Scientist: Which surface does the nanobody cover on this gamma-glutamylcyclotransferase family protein from Curvibacter?

Colleague: Mainly a stretch of strand where acidic and hydrophobic side chains mingle, plus neighbouring loops. All structures and binding effects here come from computation, not measurement.

Scientist: The target is: MLLTQIPIFVYGTLRSDGPNAHLIKPYTTVCRPAEVRGALHYVDYVDDQDAPGRTVTYSPEGDSRVEGELLTWAPHCSLSTLAQLDSKELNFGRQGPPPRGSRCVFVRQLILVTSDDEAPLMAWTYVLASAREGLGPRVQAGTDGIVRYTRPQRASSRHGAHVALEGFA

The starting nanobody is: QVQLVEYGGGSVQAGGYLRLSCVASGSTSSIVYMGWYRQAPGKERELVASITRSGSTNYADSVKGRFTISRDNAKNTVYLQMNSLKPEDTAVYYCAASTRRRRFGLYWGQGTQVTVSS

Folding the sequences together gives this model.
């Protein structure tokens, strides 16, 4: 089984309505609603220009229904596609190598995802590598009991063209 | 590793003022960012004010013109001067820091309560 035959679950800035959707859209063909059991936590961060930002990370610890989207890879995608996306997660959505000595990055993991009318299936997702050390509070569930990433209030930054490019989730 | 301790919280009447301080210890030479965040009951934690090692500052719109962040690099301390306080400023205030090696997931203090009564 090729690693690009395993779909990807996105729950944060890579969602179809998220500020980083454009970074994954070229590599995917199908987008459908899905969810995982666990929790989301806020992650406050400081980008490579020392500007503050906020994103979320998934945690398997918890029993909440976490809303997201399941994306199918386009037929031309390969292991180099996954490597390119992994590099963008390490570099705040920017091309090029991550800052020297950076250790707080998102890594790709396998999780079990549910979608409407289908049996659970395995999918890739990005999770903060050192989640236990730097987690903020849990994202609260809505009145329907579902936990969603909602785009936070925008913070000003010195890199206006990149203000919407928060860490992946 | 970095440890942060907040001082200066308390209760005041609306229109009053408070000054918070946060002392950093441990591996402080690698700190690139310090900030104040707050969380009111039932709300998400939000950035209030931040300052970088270079001196660049950032403020939430709700506090601009009323709050001032400053620092003393020799003491690894940041201050938050809070003037013209409103009941809406009632929250637990947290100090946070980032280092060059840890940019995702900030270091956090334990928080200090600020209560503004009308």
């Amino acid at each position: 089984m090729l690693l690009t035959q395993i779909p990807i679950f996105v729950y944060g800035t890579l969602r179809s309505d998220g500020p980083n959707a454009h970074l994954i859209k070229p590599y995917t063909t199908v987008c459908r609603p899905a969810e995982v059991r666990g929790a989301l936590h806020y992650v406050d961060y400081v980008d490579d220009q020392d500007a503050p930002g906020r994103t979320v990370t998934y945690s398997p610890e918890g029993d909440s229904r976490v809303e997201g989207e399941l994306l199918t890879w386009a037929p031309h995608c390969s292991l180099s596609t996954l490597a390119q996306l992994d590099s963008k997660e390490l570099n705040f959505g920017r091309q090029g190598p991550p800052p020297r000595g950076s250790r707080c990055v998102f890594v790709r993991q396998l999780i079990l995802v549910t979608s409407d009318d289908e049996a659970p299936l395995m999918a890739w997702t990005y999770v903060l590598a050192s989640a236990r050390e730097g987690l903020g509070p849990r994202v609260q569930a809505g009145t329907d009991g579902i936990v969603r990433y909602t785009r936070p209030q925008r913070a000003s930054s010195r890199h206006g063209a990149h203000v919407a490019l928060e860490g992946f989730a | 590793q970095v440890q942060l301790v907040e001082y200066g919280g308390g209760s005041v009447q609306a229109g009053g003022y408070l000054r918070l301080s946060c002392v950093a210890s441990g591996s402080t030479s690698s700190i690139v960012y310090m900030g104040w965040y707050r969380q009111a009951p039932g709300k998400e934690r939000e950035l209030v004010a931040s300052i970088t090692r270079s001196g660049s500052t950032n403020y939430a719109d709700s506090v601009k013109g009323r709050f001032t962040i400053s620092r003393d690099n020799a003491k690894n301390t940041v201050y938050l001067q809070m003037n013209s306080l409103k009941p809406e400023d009632t929250a637990v205030y947290y100090c946070a820091a980032s280092t060059r090696r840890r940019r995702f997931g900030l270091y956090w203090g334990q928080g200090t309560q600020v209560t503004v009564s009308s």

Numbering runs sequentially along each chain, without an antibody scheme. Each round mutates the reference, the best binder so far.

We begin with phenylalanine in place of Ser50, proline in place of Ser56 and valine in place of Leu106. In CDR2, Ser50 grazes target Pro52 and Ser56 has no steady partner. CDR3's Leu106 rests against target Asp44 and Tyr45. Predict the consequence for engagement.

Colleague: Probably much weaker engagement. No reliable pose emerges, so the contacts cannot identify a cause.

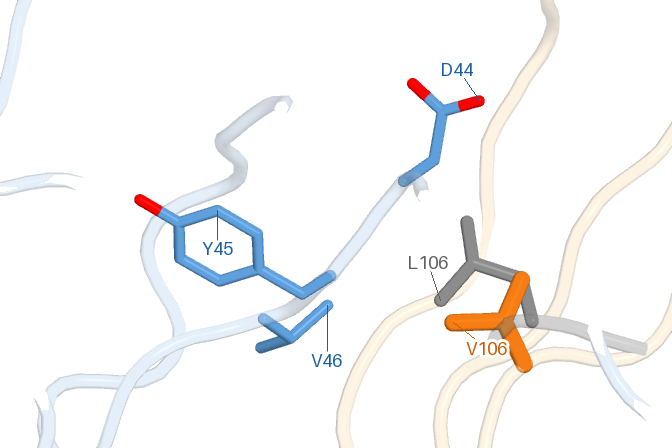
Valine in place of Leu106 near target Asp44 and Tyr45, with old side chains gray, new ones orange and target residues blue. These views use one predicted model apiece and draw its polar contacts as dashes; the discussion ignores those that don't recur across predictions.

Scientist: Next is phenylalanine in place of both Tyr33 and Asn58, with aspartate in place of Ser98. CDR1's Tyr33 meets target Val46 and Pro52, Asn58 brushes that proline, and CDR3's Ser98 touches that valine. Could these tighten the hold?

Colleague: No, the predicted hold is far looser, with no dependable placement. A carboxylate may suit neither the hydrophobic valine nor its acidic surroundings.

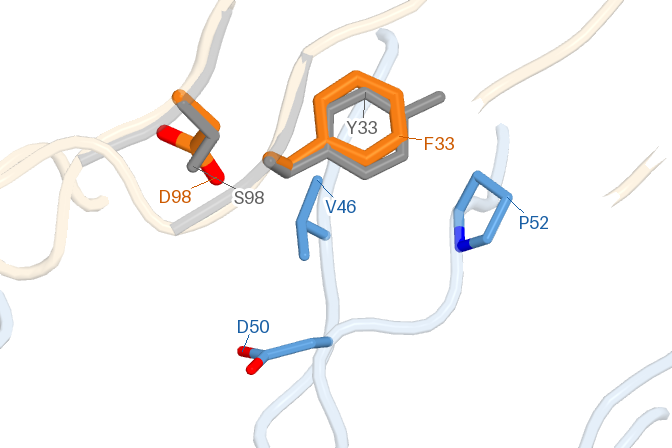
Phenylalanine in place of Tyr33 and aspartate in place of Ser98, near target Val46 and Pro52.

Scientist: Take tryptophan in place of Tyr33, serine in place of Asn58 and isoleucine in place of Phe104, which sits among target Val43, Tyr45, Phe92, Phe106 and Leu128. Does this bring stronger binding?

Colleague: Yes, stronger binding is predicted, and this becomes the reference. Trp33 still covers target Val46 and Pro52, perhaps more fully, while Ser58 makes no steady contact. Ile104 keeps target Tyr45 and Phe92, and binder Arg103 gains a hydrogen bond to target Val46's backbone. No single mutation can take the credit.

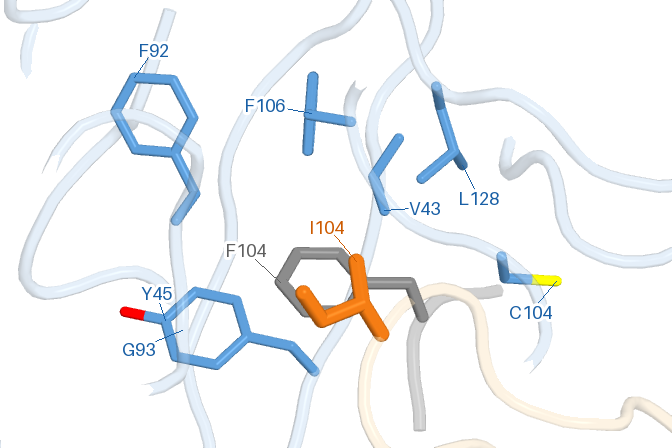
Isoleucine in place of Phe104, near target Tyr45, Phe92 and Phe106.

Scientist: Now lysine in place of Thr52, glutamine in place of Arg101 and proline in place of Gly105. Thr52 skims target Asp50, Arg101 binds the loop from target Arg100 to Arg103, and Gly105 pairs backbones with target Asp44. What do you predict?

Colleague: Probably weaker engagement. Lys52 reaches target Asp50, but Gln101 loses the loop and the pose shifts. Pro105 gains packing yet, lacking an amide hydrogen, forfeits the backbone bond, which may explain the decline.

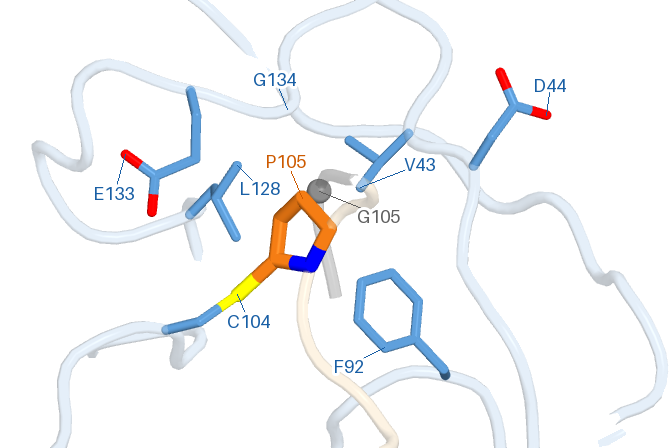
Proline in place of Gly105, near target Val43, Asp44 and Gly134.

Scientist: Consider asparagine in place of Ser58, serine in place of Gly105 and isoleucine in place of Leu106. Ser58 has no partner, while the other two bond to target Asp44's backbone. Could the hold tighten?

Colleague: No, a far looser hold is expected, and the binder's position is uncertain. The CDR3 mutations may disturb the backbone pairing.

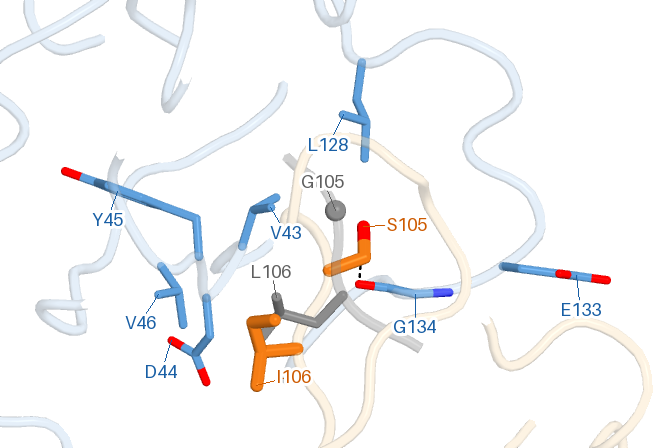
Serine in place of Gly105 and isoleucine in place of Leu106, near target Asp44 and Tyr45.

Scientist: Try isoleucine in place of Val32, lysine in place of Thr52 and alanine in place of Gly105. The first two only brush target Asp50, and the glycine pairs with target Asp44. Does binding strengthen?

Colleague: No, predicted binding weakens. Ile32 stays marginal and Lys52 meets target Asp50. Ala105 keeps the backbone bond and touches target Gly134, but framework Arg45 now lies close to target Arg54. Crowding or that like-charge repulsion could be responsible.

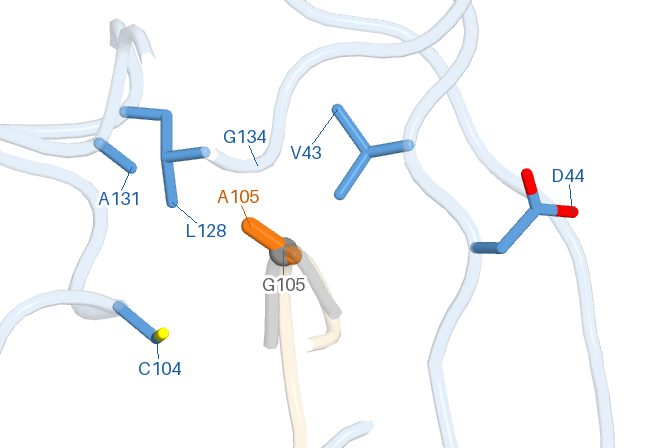
Alanine in place of Gly105, near target Asp44 and Gly134.

Scientist: Suppose histidine in place of Arg101, threonine in place of Arg103 and proline in place of Gly105. Besides the other two residues' loop and strand contacts, Arg103 bonds to the backbone of target Val46 and Asp47 and forms a salt bridge with target Asp50. Predict the consequence.

Colleague: Probably much weaker engagement, without a credible pose. Threonine cannot form that salt bridge, and proline presumably compounds the loss.

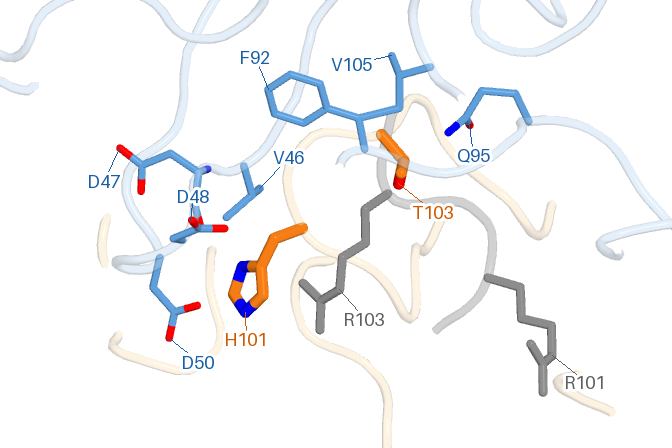
Threonine in place of Arg103 and histidine in place of Arg101, near target Val46, Asp47 and Asp50.

Scientist: What about isoleucine in place of Arg103, tryptophan in place of Ile104 and serine in place of Gly105? These neighbours hold target Asp50, Tyr45 and Asp44 respectively. Could the grip tighten?

Colleague: No, the modelled grip is far looser, and no trustworthy complex forms. Lost charge and added bulk could both contribute.

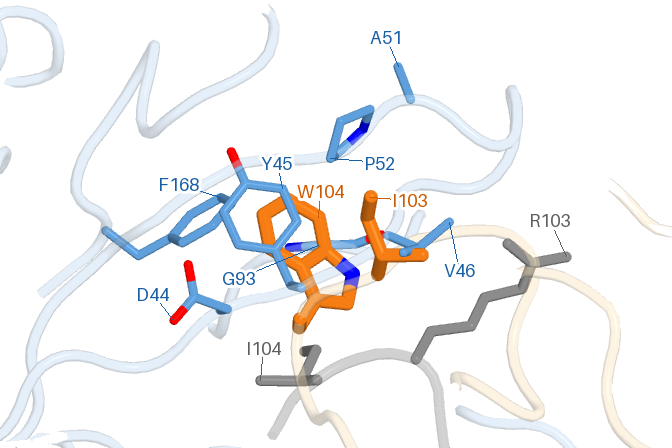
Tryptophan in place of Ile104 and isoleucine in place of Arg103, near target Tyr45 and Val46.

Scientist: Here is histidine in place of Arg102, methionine in place of Ile104 and valine in place of Leu106. Arg102 touches target Cys104, Ile104 meets target Tyr45 and Phe92, and Leu106 lies along the strand. Does binding beat the reference?

Colleague: No, predicted binding roughly matches it, so the reference stays. His102 and Val106 preserve the old contacts. Met104 keeps target Tyr45 and trades Phe92 for Val43, Phe106 and Leu128, suggesting that the pocket accepts different hydrophobic shapes. Valine is tolerated here, which shifts suspicion in the first round toward CDR2.

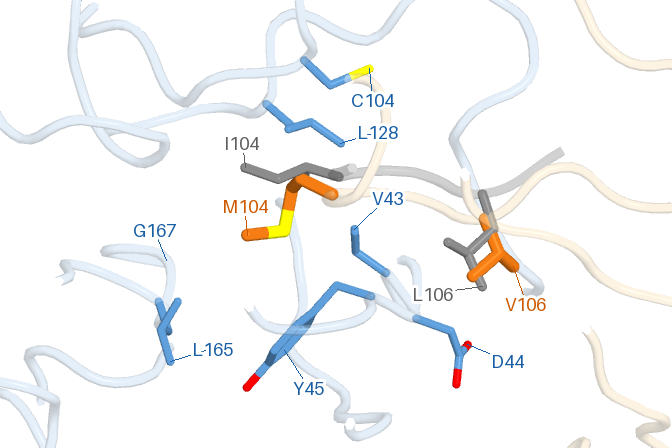
Methionine in place of Ile104 and valine in place of Leu106, near target Val43, Tyr45 and Leu128.

Scientist: Then comes aspartate in place of both Ser58 and Ser98, with alanine in place of Ile104. Ser58 is free, Ser98 touches target Val46, and Ile104 occupies the pocket. Your prediction?

Colleague: Probably much weaker engagement, with no convincing placement. Alanine may underfill the pocket, while the acids may repel the target's aspartates.

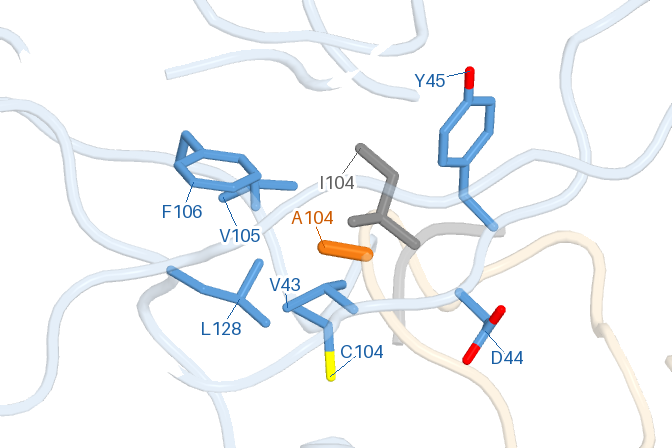
Alanine in place of Ile104, near target Tyr45, Phe106 and Leu128.

Scientist: Take leucine in place of Arg102, asparagine in place of Gly105 and isoleucine in place of Leu106. The arginine leans on target Cys104, and the others pair with target Asp44. Could these hold more tightly?

Colleague: No, the predicted hold is far looser and the pose unresolved. Again, the glycine's position may have little room for a side chain.

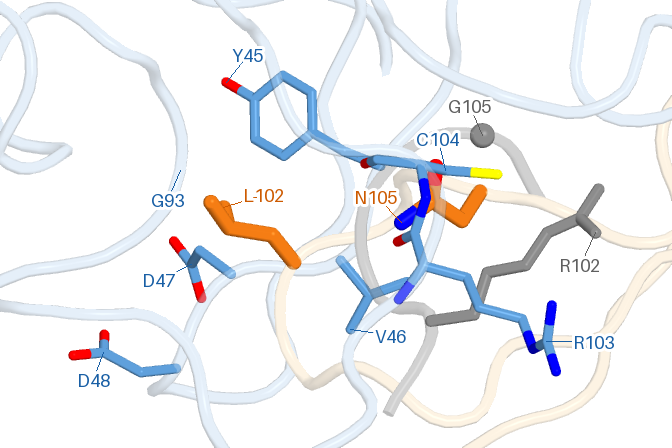
Leucine in place of Arg102 and asparagine in place of Gly105, near target Tyr45 and Cys104.

Scientist: Consider lysine in place of Val32, tyrosine in place of Ser98 and phenylalanine in place of Arg103. Val32 grazes target Asp50, Ser98 touches target Val46, and Arg103 engages both. Does stronger binding result?

Colleague: No, computed binding weakens greatly, leaving no reliable pose. Phenylalanine cannot reproduce arginine's polar bonds, and tyrosine may crowd the valine.

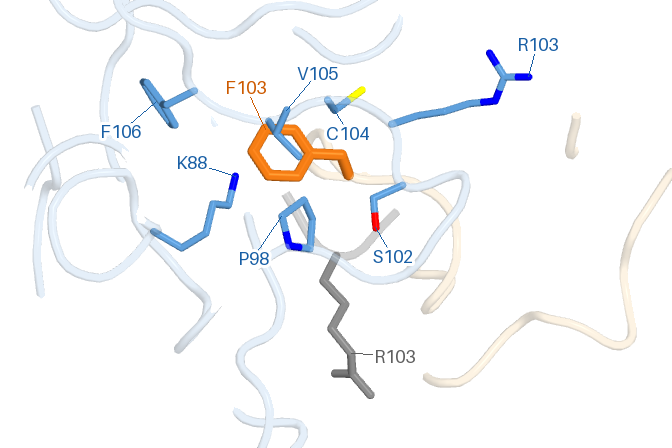
Phenylalanine in place of Arg103, near target Ser102, Arg103 and Cys104.

Scientist: Next is asparagine in place of Ser58, alanine in place of Ser98 and leucine in place of Arg101. Ser58 is free, Ser98 meets target Val46, and Arg101 touches target Gly101 and bonds to the backbone of target Arg100 and Arg103. Predict the consequence.

Colleague: Probably stronger engagement, making this the reference. Asn58 has no steady partner, and Ala98 gives target Val46 a small nonpolar neighbour. Leu101 loses the bond to target Arg100, keeps the other and lies against target Gly101 and Ser102. Removing positive charge beside the target's arginines may help, but glutamine and histidine also did that in weaker variants, so leucine's fit may matter too.

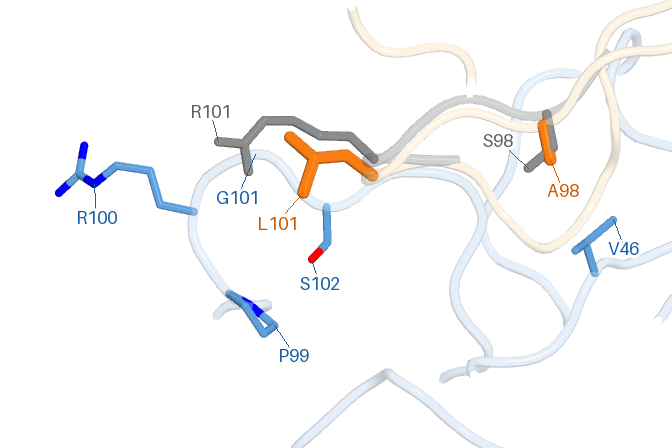
Leucine in place of Arg101 and alanine in place of Ser98, near target Val46, Gly101 and Ser102.

Scientist: Try asparagine in place of Thr52, tryptophan in place of Leu101 and proline in place of Leu106. Thr52 now rests on target Asp50, Leu101 on the loop, and Leu106 along target Asp44 and Tyr45. Could the hold tighten?

Colleague: No, a far looser hold is predicted, and the pose shifts. Asn52 gains a hydrogen bond to target Asp50's backbone, but Trp101 touches only target Arg100, and Pro106 loses target Tyr45. Both CDR3 residues give up backbone pairing, which probably outweighs the gain.

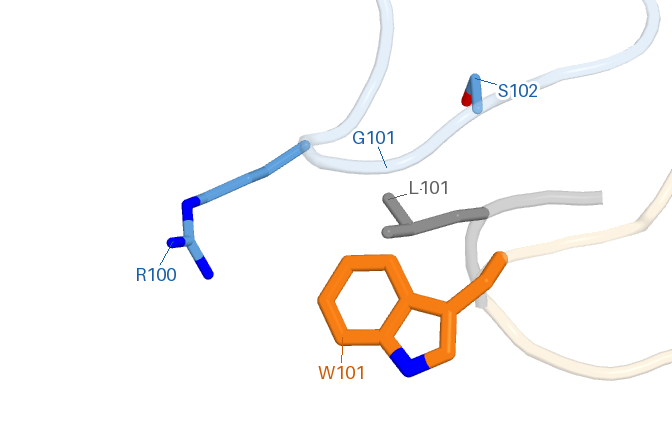
Tryptophan in place of Leu101, near target Arg100, Gly101 and Ser102.

Scientist: Now proline in place of Arg103, phenylalanine in place of Ile104 and leucine in place of Gly105. The arginine and glycine bond to the strand, and Ile104 meets target Tyr45, Phe92 and Phe106. Does binding strengthen?

Colleague: No, predicted binding weakens sharply, with no dependable pose. Phe104 fitted in the starting design, so its neighbours are likelier causes.

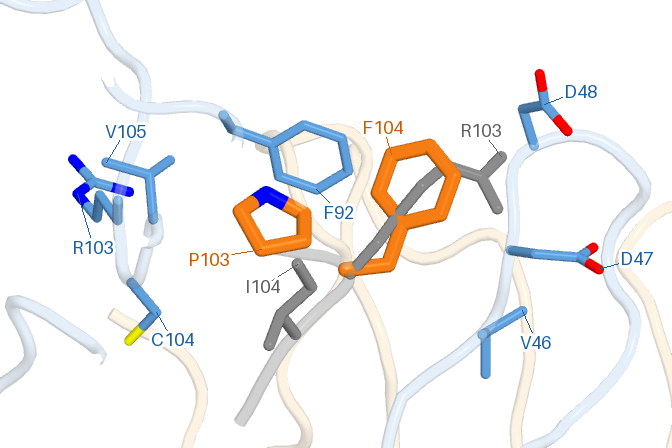
Phenylalanine in place of Ile104 and proline in place of Arg103, near target Val46, Asp47 and Phe92.

Scientist: Which design is best overall?

Colleague: The one carrying Trp33, Ala98, Leu101 and Ile104, with Asn58 restored. It is predicted to bind far better than the start, though its interface is only moderately certain.

Its sequence is: QVQLVEYGGGSVQAGGYLRLSCVASGSTSSIVWMGWYRQAPGKERELVASITRSGSTNYADSVKGRFTISRDNAKNTVYLQMNSLKPEDTAVYYCAAATRLRRIGLYWGQGTQVTVSS

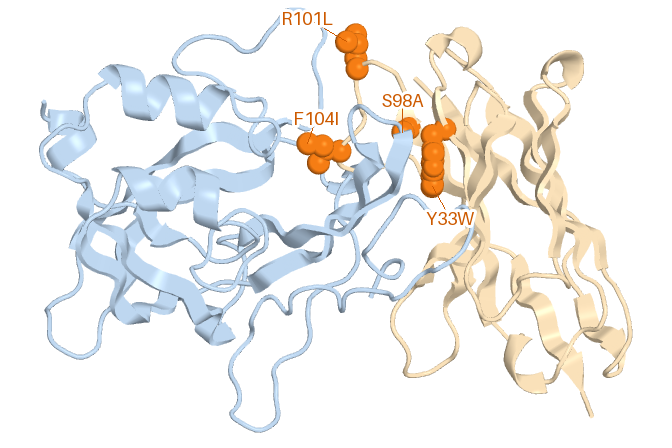
The final complex, with the target pale blue, the binder pale orange and side chains differing from the start as orange spheres.

Scientist: What does this target want from a binder?

Colleague: The predictions favor a CDR3 paired with the target's Asp44 to Val46 backbone, supported by framework Tyr37, Glu44, Arg45, Leu47 and Trp108. They favor keeping binder Arg103 for target Asp50, and binder Gly105, since every variant replacing either fares worse. Binder position 104 suits a substantial hydrophobic residue such as isoleucine or methionine, 106 leucine or valine, and 101 leucine. Over target Val46, they favor tryptophan at 33 and a small residue at 98. They argue against acid or bulk at 98 and proline in the paired stretch. Because the mutations come in groups, each preference remains an inference.